# Designing a minibinder for an AtuA-like ferredoxin-fold protein

The target is an AtuA-like ferredoxin-fold domain-containing protein from Burkholderiaceae.

Target sequence: MEHPLTLKDIALARSGDKGDKVNIGLFAKDAPAFETIRSKVTTTTLKRHFELMPWTDIEVYEVGNIMALNIILSGALPGGGPQSLRVDNLAKTMASALLRMRIS

Starting minibinder: MSEETRLSIELFIAYMDYESGKFASDEAFERRLAEIKQKFKNAGVSPEKIQELANQYGRILYKAFN

The predicted pose of the binder on its target:
Amino acid sequence: MEHPLTLKDIALARSGDKGDKVNIGLFAKDAPAFETIRSKVTTTTLKRHFELMPWTDIEVYEVGNIMALNIILSGALPGGGPQSLRVDNLAKTMASALLRMRIS
Amino acid sequence: MSEETRLSIELFIAYMDYESGKFASDEAFERRLAEIKQKFKNAGVSPEKIQELANQYGRILYKAFN
Repeated sequence: MEHPLTLKDIALARSGDKGDKVNIGLFAKDAPAFETIRSKVTTTTLKRHFELMPWTDIEVYEVGNIMALNIILSGALPGGGPQSLRVDNLAKTMASALLRMRIS
Repeated sequence: MSEETRLSIELFIAYMDYESGKFASDEAFERRLAEIKQKFKNAGVSPEKIQELANQYGRILYKAFN
């Protein structure tokens, strides 16, 4: 591939939000893709990727039986939930931004 | 990807959507769960395995949001 590979090439993402948290499910398209995301998508790489966005902590959990990572960004809504429309937009933006993470 | 894995992803997403308020009601969520569980049954997955997956994903997504 002549252009850099990104997560979009090997995975799908779905986001959800509640309170100050954003949850991103990152679902690998196949088993080799899952090995790649397990290796490349870590709390360290995620904190670097999202360094300009609000969060107080980032957690990554493997859900191996569906070849997925369950990603939780805490503190993504500074000032609390009364800004729910802005939280919805942020969660969708974070899922899209995650898929642009380079893996090559 | 196996049909069981594809259905397991649907199940996981249903719990994500429930916790993030994407269902109009608890009843709408339960109808979606029943639909997915019927698909598992049609694919030959045992009721015990279906319940195990539902329990696992319910705990994971509840904890993620609470």

All structures and binding changes described here are computational predictions, not experimental observations.

## The first helix and its neighbours

Round 1 applies I9W+E19K to the starting design and ranks far lower. Originally, binder Ile9 rests against target Phe27 and Ile66, and binder Glu19 forms a salt bridge with target Lys18. The variant cannot be placed on the target with confidence, so its contacts are unknown. Crowding by tryptophan and repulsion between lysines are both plausible causes.

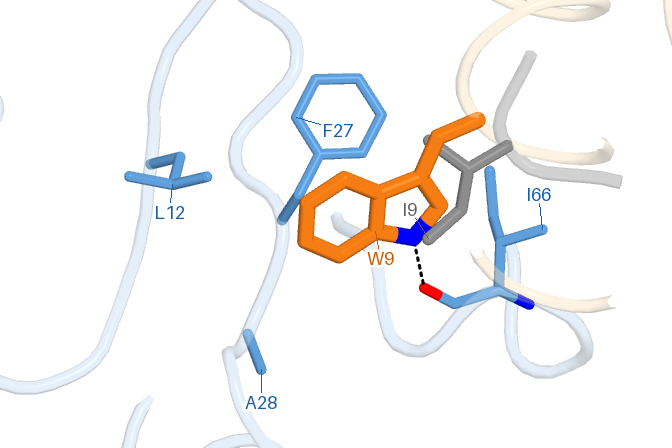
I9W near target Leu12, Phe27, Ala28 and Ile66, with the old side chain gray, the new one orange and target residues blue. The close-ups each come from a single predicted structure, whose polar contacts are dashed; a bond that most other predictions lack is treated as absent in the text.

Round 2, T5I+L61H, is predicted to improve binding. Binder Thr5 only grazes the target's Asn65–Met67 loop, whereas the more hydrophobic isoleucine settles against Met67. On the binder's third helix, His61 hydrogen-bonds to target Asn23, which leucine merely brushed. Either gain could account for the result. Both swaps are carried into the parent, the best design so far.

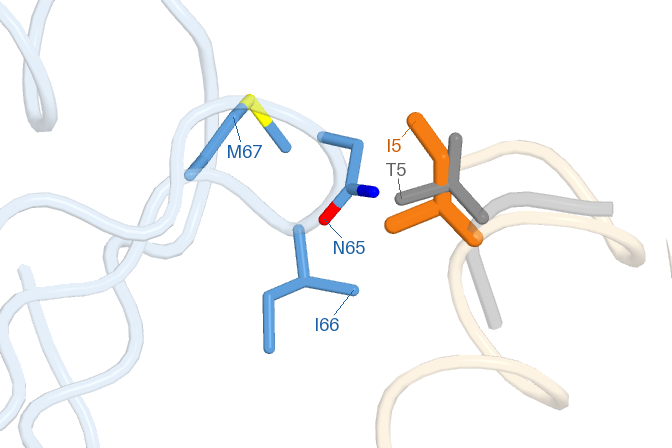
T5I beside target Asn65, Ile66 and Met67.

In round 3, I5T+I13M+A64T ranks lower than the parent. Returning to threonine at binder position 5 gives up the packing with target Met67, and binder His61 loses its bond to target Asn23. The binder's Met13 and Thr64 keep their predecessors' partners, target Arg14 and Phe27 for the former and Lys21 and Ile72 for the latter. The cost may therefore come from undoing the previous gains.

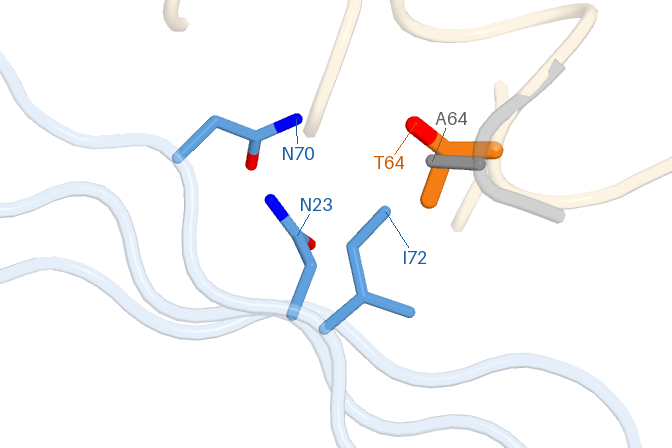
A64T among target Asn23, Asn70 and Ile72.

Round 4 introduces M16E+D17Y, which is predicted to impair binding severely. Binder Met16 lies along the target's Arg14–Gly16 strand, but glutamate hardly engages it. Tyrosine at binder position 17 cannot reproduce aspartate's salt bridge with target Arg14, and the bridge from binder Glu19 to target Lys18 also disappears. Packing and charge pairing are thus lost together.

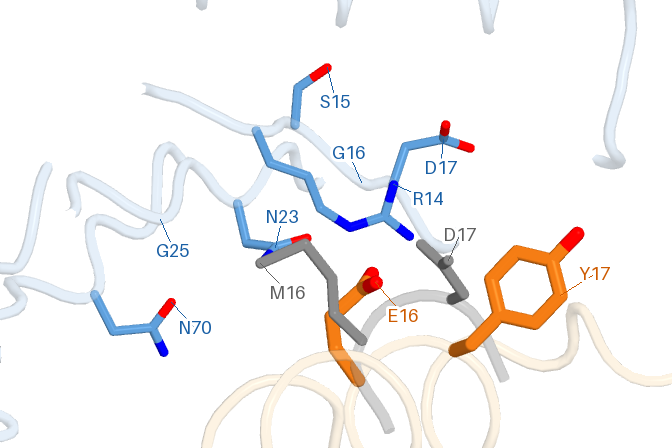
M16E+D17Y with target Arg14, Ser15, Gly16, Asp17 and Asn23.

## The hydrophobic patch and the third helix

F12Q+Q56G, in round 5, ranks far lower. The parent's Phe12 nestles among target Phe27, Val63, Ile66 and Asn70, while its Gln56 hydrogen-bonds to target Asn65. No reliable arrangement of the new complex emerges. Glutamine is probably a poor match for this largely nonpolar patch, though glycine could also loosen the third helix.

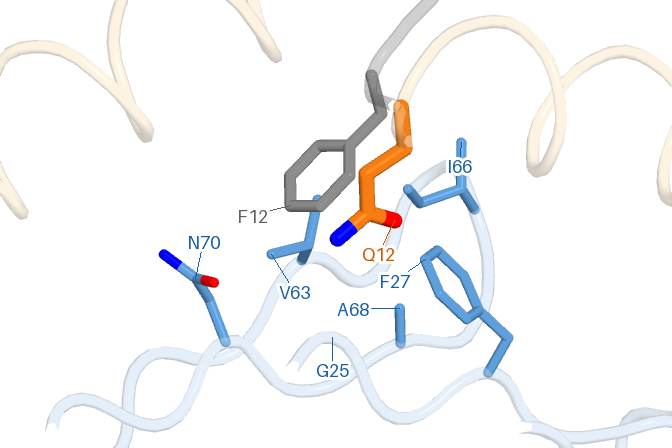
F12Q facing target Phe27, Val63, Ile66 and Asn70.

Round 6 combines E19F+Q56S+I60V and is predicted to diminish binding sharply. Each swap gives something up: binder Phe19 cannot form the salt bridge with target Lys18, Ser56 drops the bond to target Asn65, and the shorter Val60 no longer meets target Val63. Binder His61 also releases target Asn23. With losses so widespread, no single swap can be blamed.

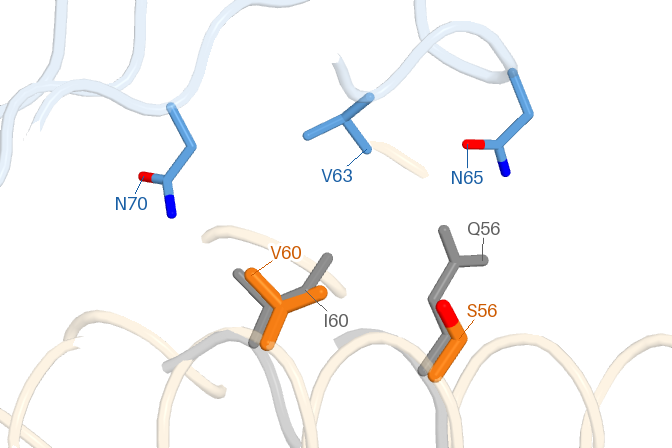
I60V and Q56S near target Val63, Asn65 and Asn70.

Round 7, S8T+K22G+F65Y, ranks far below the parent. Binder Thr8 gains contact with target Ile66, and Tyr65 adds a hydrogen bond to the backbone of target Gly16 while losing touch with Lys21. Removing binder Lys22 relieves a like-charge encounter with target Arg14 but sacrifices a bond to the Ser15 backbone. Binder Ser20 also lets go of the target's Asp17 backbone. These backbone bonds may matter more than the additions.

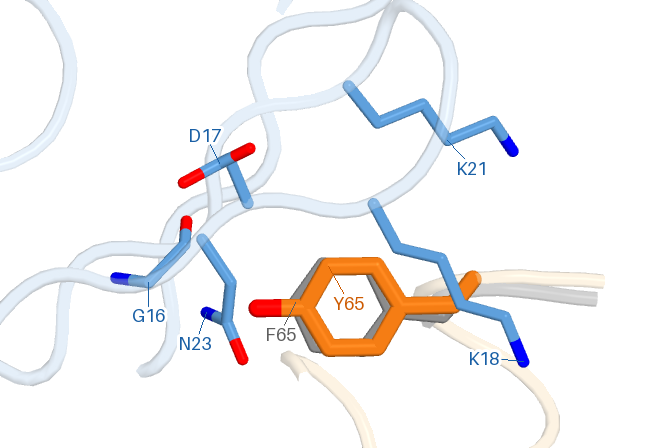
F65Y beside target Gly16, Asp17, Lys18, Lys21 and Asn23.

## The charged strand and the loop backbone

Round 8 makes the conservative swaps D17E+S20T, which are predicted to be harmless. Binder Glu17 preserves the salt bridge with target Arg14, suggesting that charge matters more here than exact length. Binder Thr20 trades serine's hydrogen bond to the backbone of target Asp17 for packing against that residue. With no advantage gained, the parent stays.

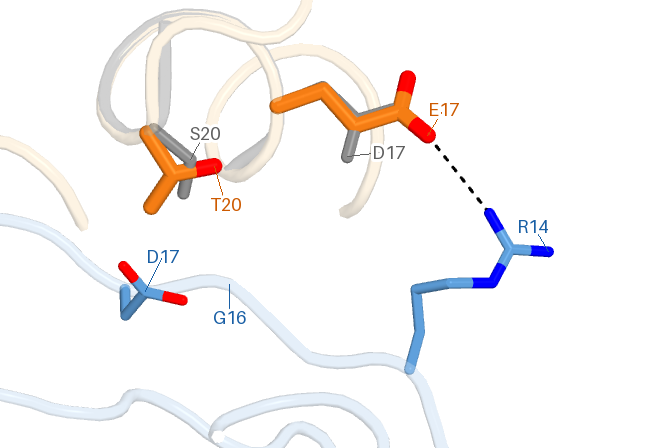
S20T and D17E alongside target Arg14, Gly16 and Asp17.

In round 9, I9R+Q56E ranks about level with the parent. Binder Arg9 keeps isoleucine's contacts with target Phe27 and Ile66 and adds hydrogen bonds to the backbone of Ala28, Ile66 and Met67. Arginine suits such a site, having a nonpolar stem and a tip that donates hydrogen bonds. Binder Glu56, however, loses the bond to target Asn65, and binder Ser20 its bond to target Asp17. Gains and losses may cancel, and neither swap is kept.

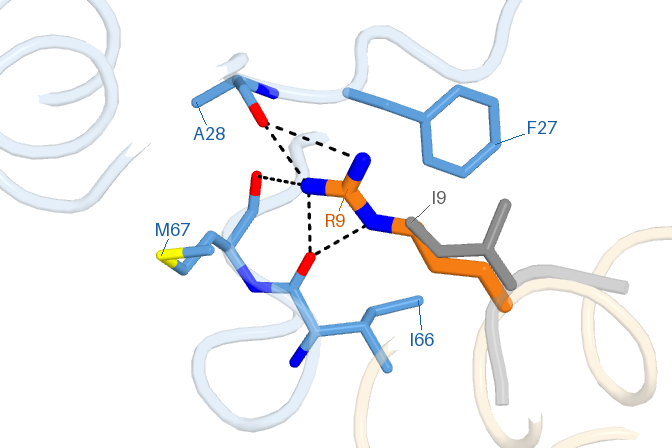
I9R near target Phe27, Ala28, Ile66 and Met67.

Round 10, M1P+I9R+F40L, is predicted to boost binding. Binder Arg9 makes the same backbone bonds, now with Gln56 retained, and binder Ile5 and Tyr57 gain contact with target Ile66. Proline at the binder's start has less contact with target Lys29 and Met67 than methionine had, and position 40, on the second helix, stays clear of the target. Arginine is the most visible explanation, although its effect is not isolated. All three swaps enter the parent.

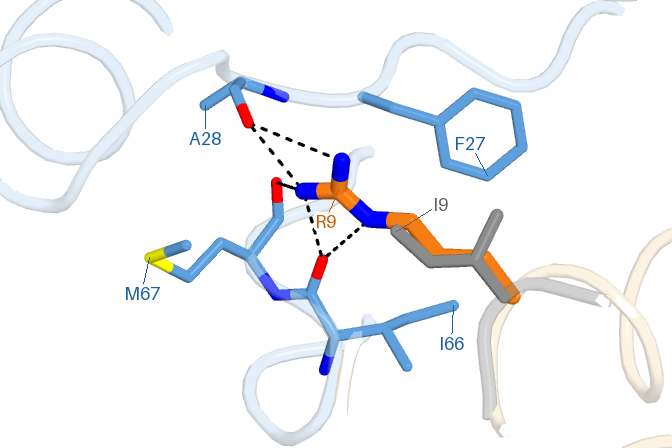
I9R with target Phe27, Ala28, Ile66 and Met67.

R9M+Y57N+A64R, tested in round 11, ranks far lower than this new parent. Binder Met9 still touches target Ile66, but loses Phe27 and cannot donate arginine's hydrogen bonds. Binder Asn57 gives up tyrosine's hold on target Asn65 and Ile66, and the bonds made by binder Gln56 and His61 vanish too. Binder Arg64 newly reaches target Tyr61, apparently too little to compensate.

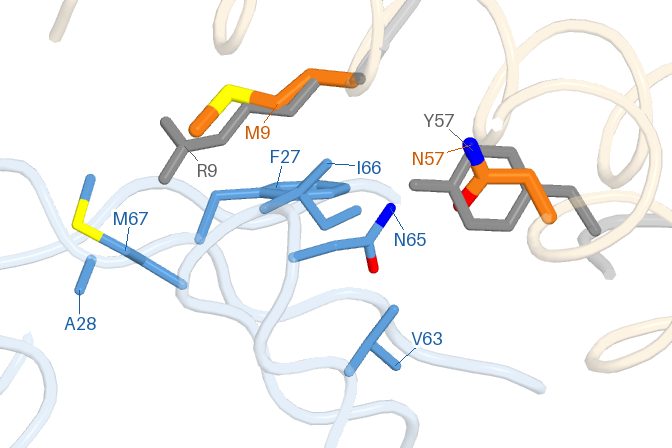
R9M and Y57N near target Phe27, Ala28, Asn65, Ile66 and Met67.

## The centre of the sheet

Round 12 pairs F12L+M16W and is predicted to be very harmful. Binder Leu12 only skims target Ile66, leaving the patch that phenylalanine covered. Binder Trp16 turns toward target Gly25, Phe27 and Asn70, partly taking over that surface but abandoning Arg14–Gly16. Binder Lys22 and Tyr57 lose their hydrogen bonds as well. Moving the aromatic ring one helical turn does not appear to preserve its role.

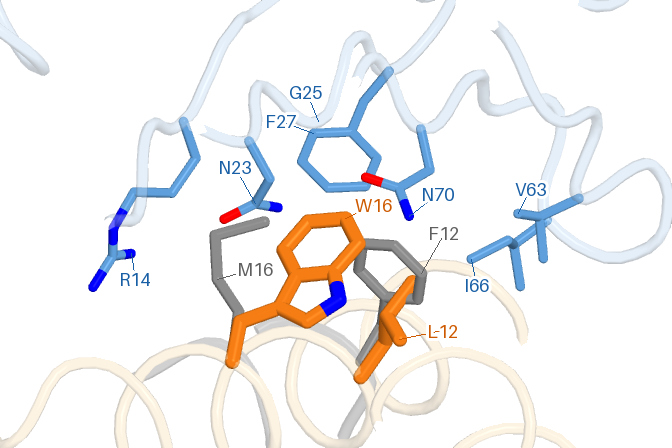
M16W and F12L against target Arg14, Gly25, Phe27, Val63, Ile66 and Asn70.

Round 13, S20D+A64V, ranks lower. Binder Asp20 retains the bond to the backbone of target Asp17 but brings a negative charge close to that acidic side chain. Binder Met16 and Lys22 both disengage from target Ser15. Although binder Val64 adds contact with target Asn23, repulsion along the strand may outweigh it.

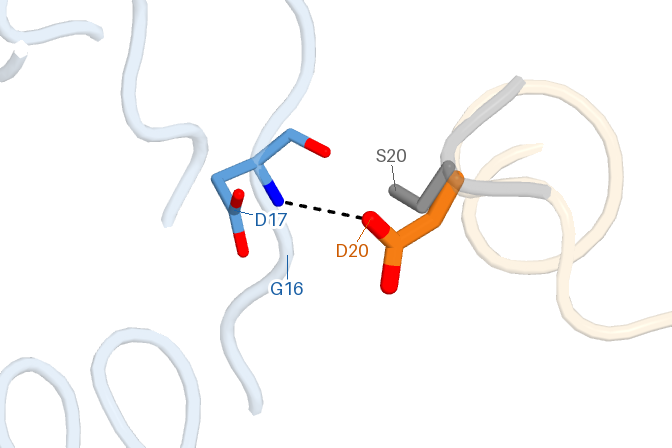
S20D next to target Gly16 and Asp17.

In round 14, F12Q+H61L is predicted to impair binding greatly. Of phenylalanine's partners, binder Gln12 keeps only target Ile66, and binder Leu61 cannot hydrogen-bond to target Asn23. Every replacement of Phe12 has accompanied a large drop, which points to a need for its ring, though none was made alone.

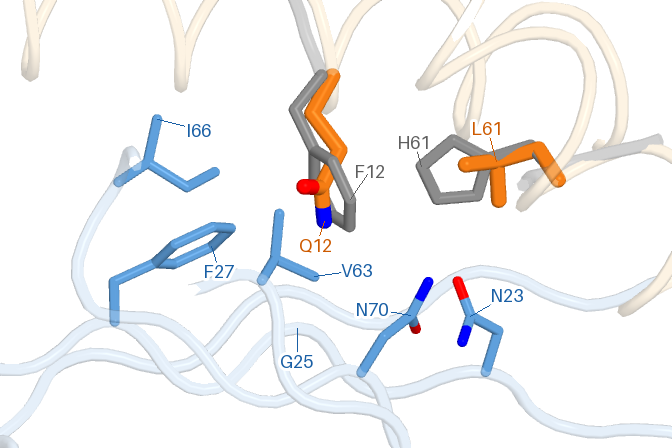
F12Q+H61L among target Asn23, Phe27, Val63, Ile66 and Asn70.

Round 15 brings P1D+R9A+H61Y and ranks far lower. Binder Ala9 retains contact with target Ile66 but is too short to reach Phe27 and has no side-chain donor for the backbone. Binder Asp1 makes no lasting contact, and binder Met16 slips off target Ser15 and Gly16. Since binder Tyr61 hydrogen-bonds to both target Asn23 and Asn70, the missing arginine is the likelier cause.

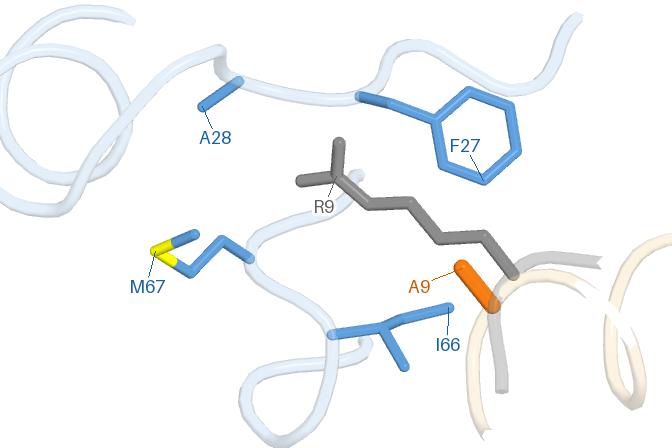
R9A facing target Phe27, Ala28, Ile66 and Met67.

M16Q+Q56K+H61I, in round 16, is predicted to leave binding essentially unchanged. Binder Gln16 follows methionine's path along target Arg14–Gly16 and adds hydrogen bonds to the Arg14 backbone and to Asn23. These may make up for binder Ile61, which cannot bond to Asn23 as histidine did. Binder Lys56 maintains the link to target Asn65. The parent is retained.

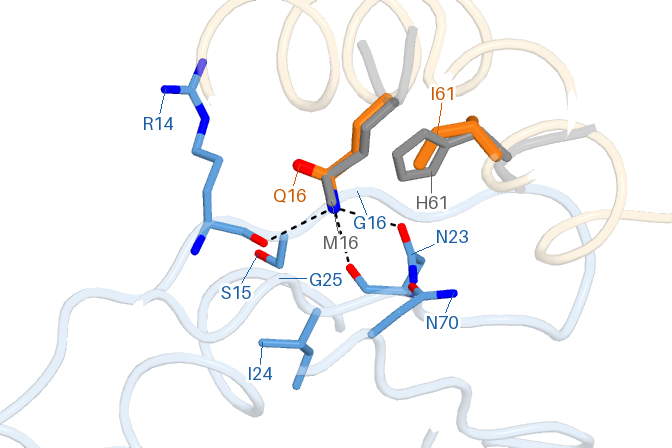
M16Q+H61I near target Arg14, Ser15, Gly16 and Asn23.

## The edge around target Asp17 and Lys18

Round 17, P1L+S20E, is predicted to diminish binding. Leucine at binder position 1 is as loosely engaged as proline. Binder Glu20 touches target Gly16 but loses serine's bond to the Asp17 backbone, and binder Lys22 again parts from target Ser15. As with aspartate, an acid at position 20 seems to unsettle this edge.

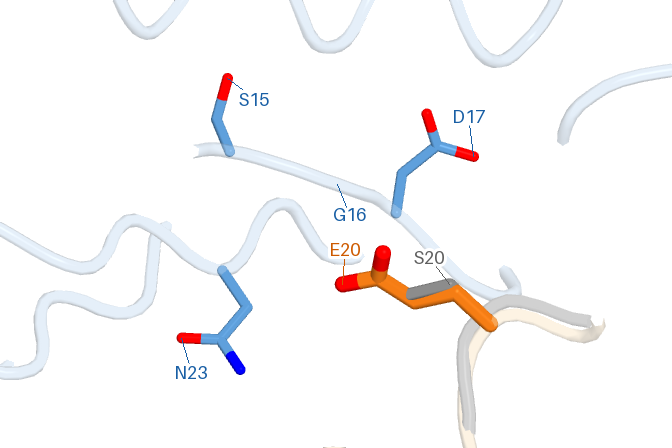
S20E beside target Ser15, Gly16 and Asp17.

Round 18 combines I5K+M16L+S20D and ranks far lower. Binder Lys5 gains a bond to the backbone of target Asn65, but the branched Leu16 no longer reaches target Gly16, and binder Asp20 again sits close to the like-charged target Asp17. Binder Lys22 loses target Ser15, while binder Phe12 and Ile60 both leave target Val63. The spread of these losses suggests a poorer overall fit.

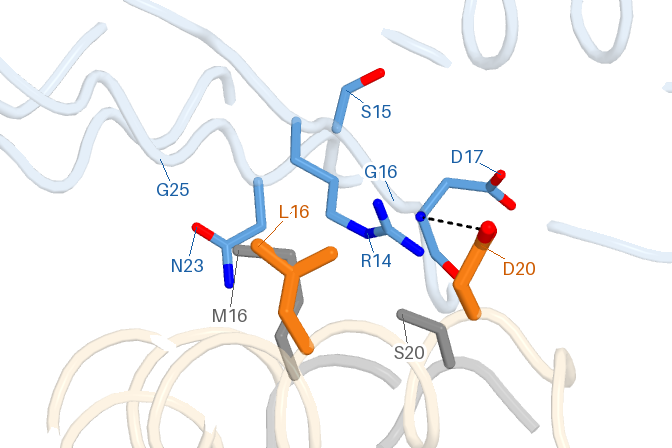
M16L+S20D along target Arg14, Ser15, Gly16 and Asp17.

In round 19, D17T+E19D+L53Q ranks below the parent. Binder Thr17 has no charge to pair with target Arg14, and binder Asp19, though still acidic, is apparently too short to bridge to target Lys18. Binder Gln53 remains as peripheral as leucine was. Binder Lys22 exchanges its bond to target Ser15 for a salt bridge with target Asp17, which seemingly does not repay the losses.

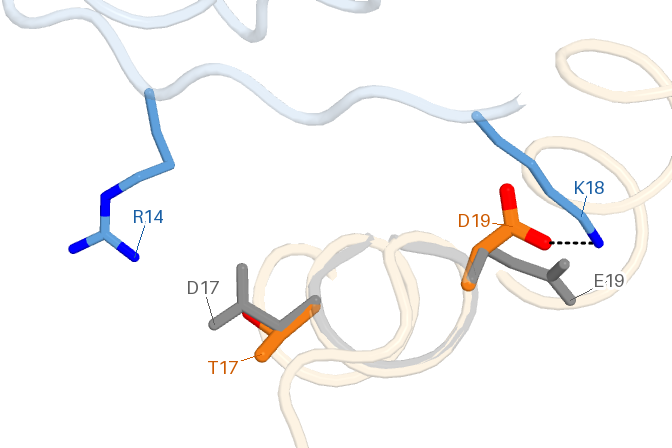
E19D and D17T opposite target Arg14 and Lys18.

## The interface as a whole

The best design is the parent from round 10, which carries M1P+T5I+I9R+F40L+L61H. It ranks higher than the starting design, and its interface is predicted with confidence.

Final sequence: PSEEIRLSRELFIAYMDYESGKFASDEAFERRLAEIKQKLKNAGVSPEKIQELANQYGRIHYKAFN

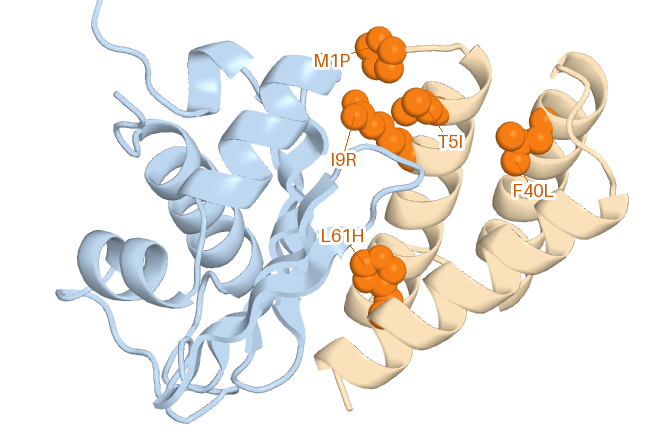
The final complex, with the target pale blue, the binder pale orange and the side chains that differ from the start as orange spheres.

The predictions favor a hydrophobic centre with well-matched polar edges, although swaps were always made in groups and individual roles remain inferences. Binder Phe12 covers target Phe27, Val63 and Ile66, supported by isoleucines at 5, 13 and 60. Arginine at binder position 9 combines packing with bonds to the target backbone at Ala28, Ile66 and Met67. Position 16 suits a slender, uncharged side chain, methionine or glutamine, along target Arg14–Gly16.

At the edges, the preferred binder has aspartate or glutamate at 17 for target Arg14, glutamate at 19 for target Lys18, a small neutral residue at 20, and Lys22 bonded to the target's Ser15 backbone. On the third helix, hydrogen bonds from Gln56 and Tyr57 to target Asn65 and from His61 to target Asn23 accompany a small Ala64 and Phe65 lying over target Gly16–Lys18. The predictions argue against removing the ring at 12, shortening Arg9, putting a bulky, branched or acidic residue at 16, placing an acid at 20, or breaking the salt bridges to target Arg14 and Lys18.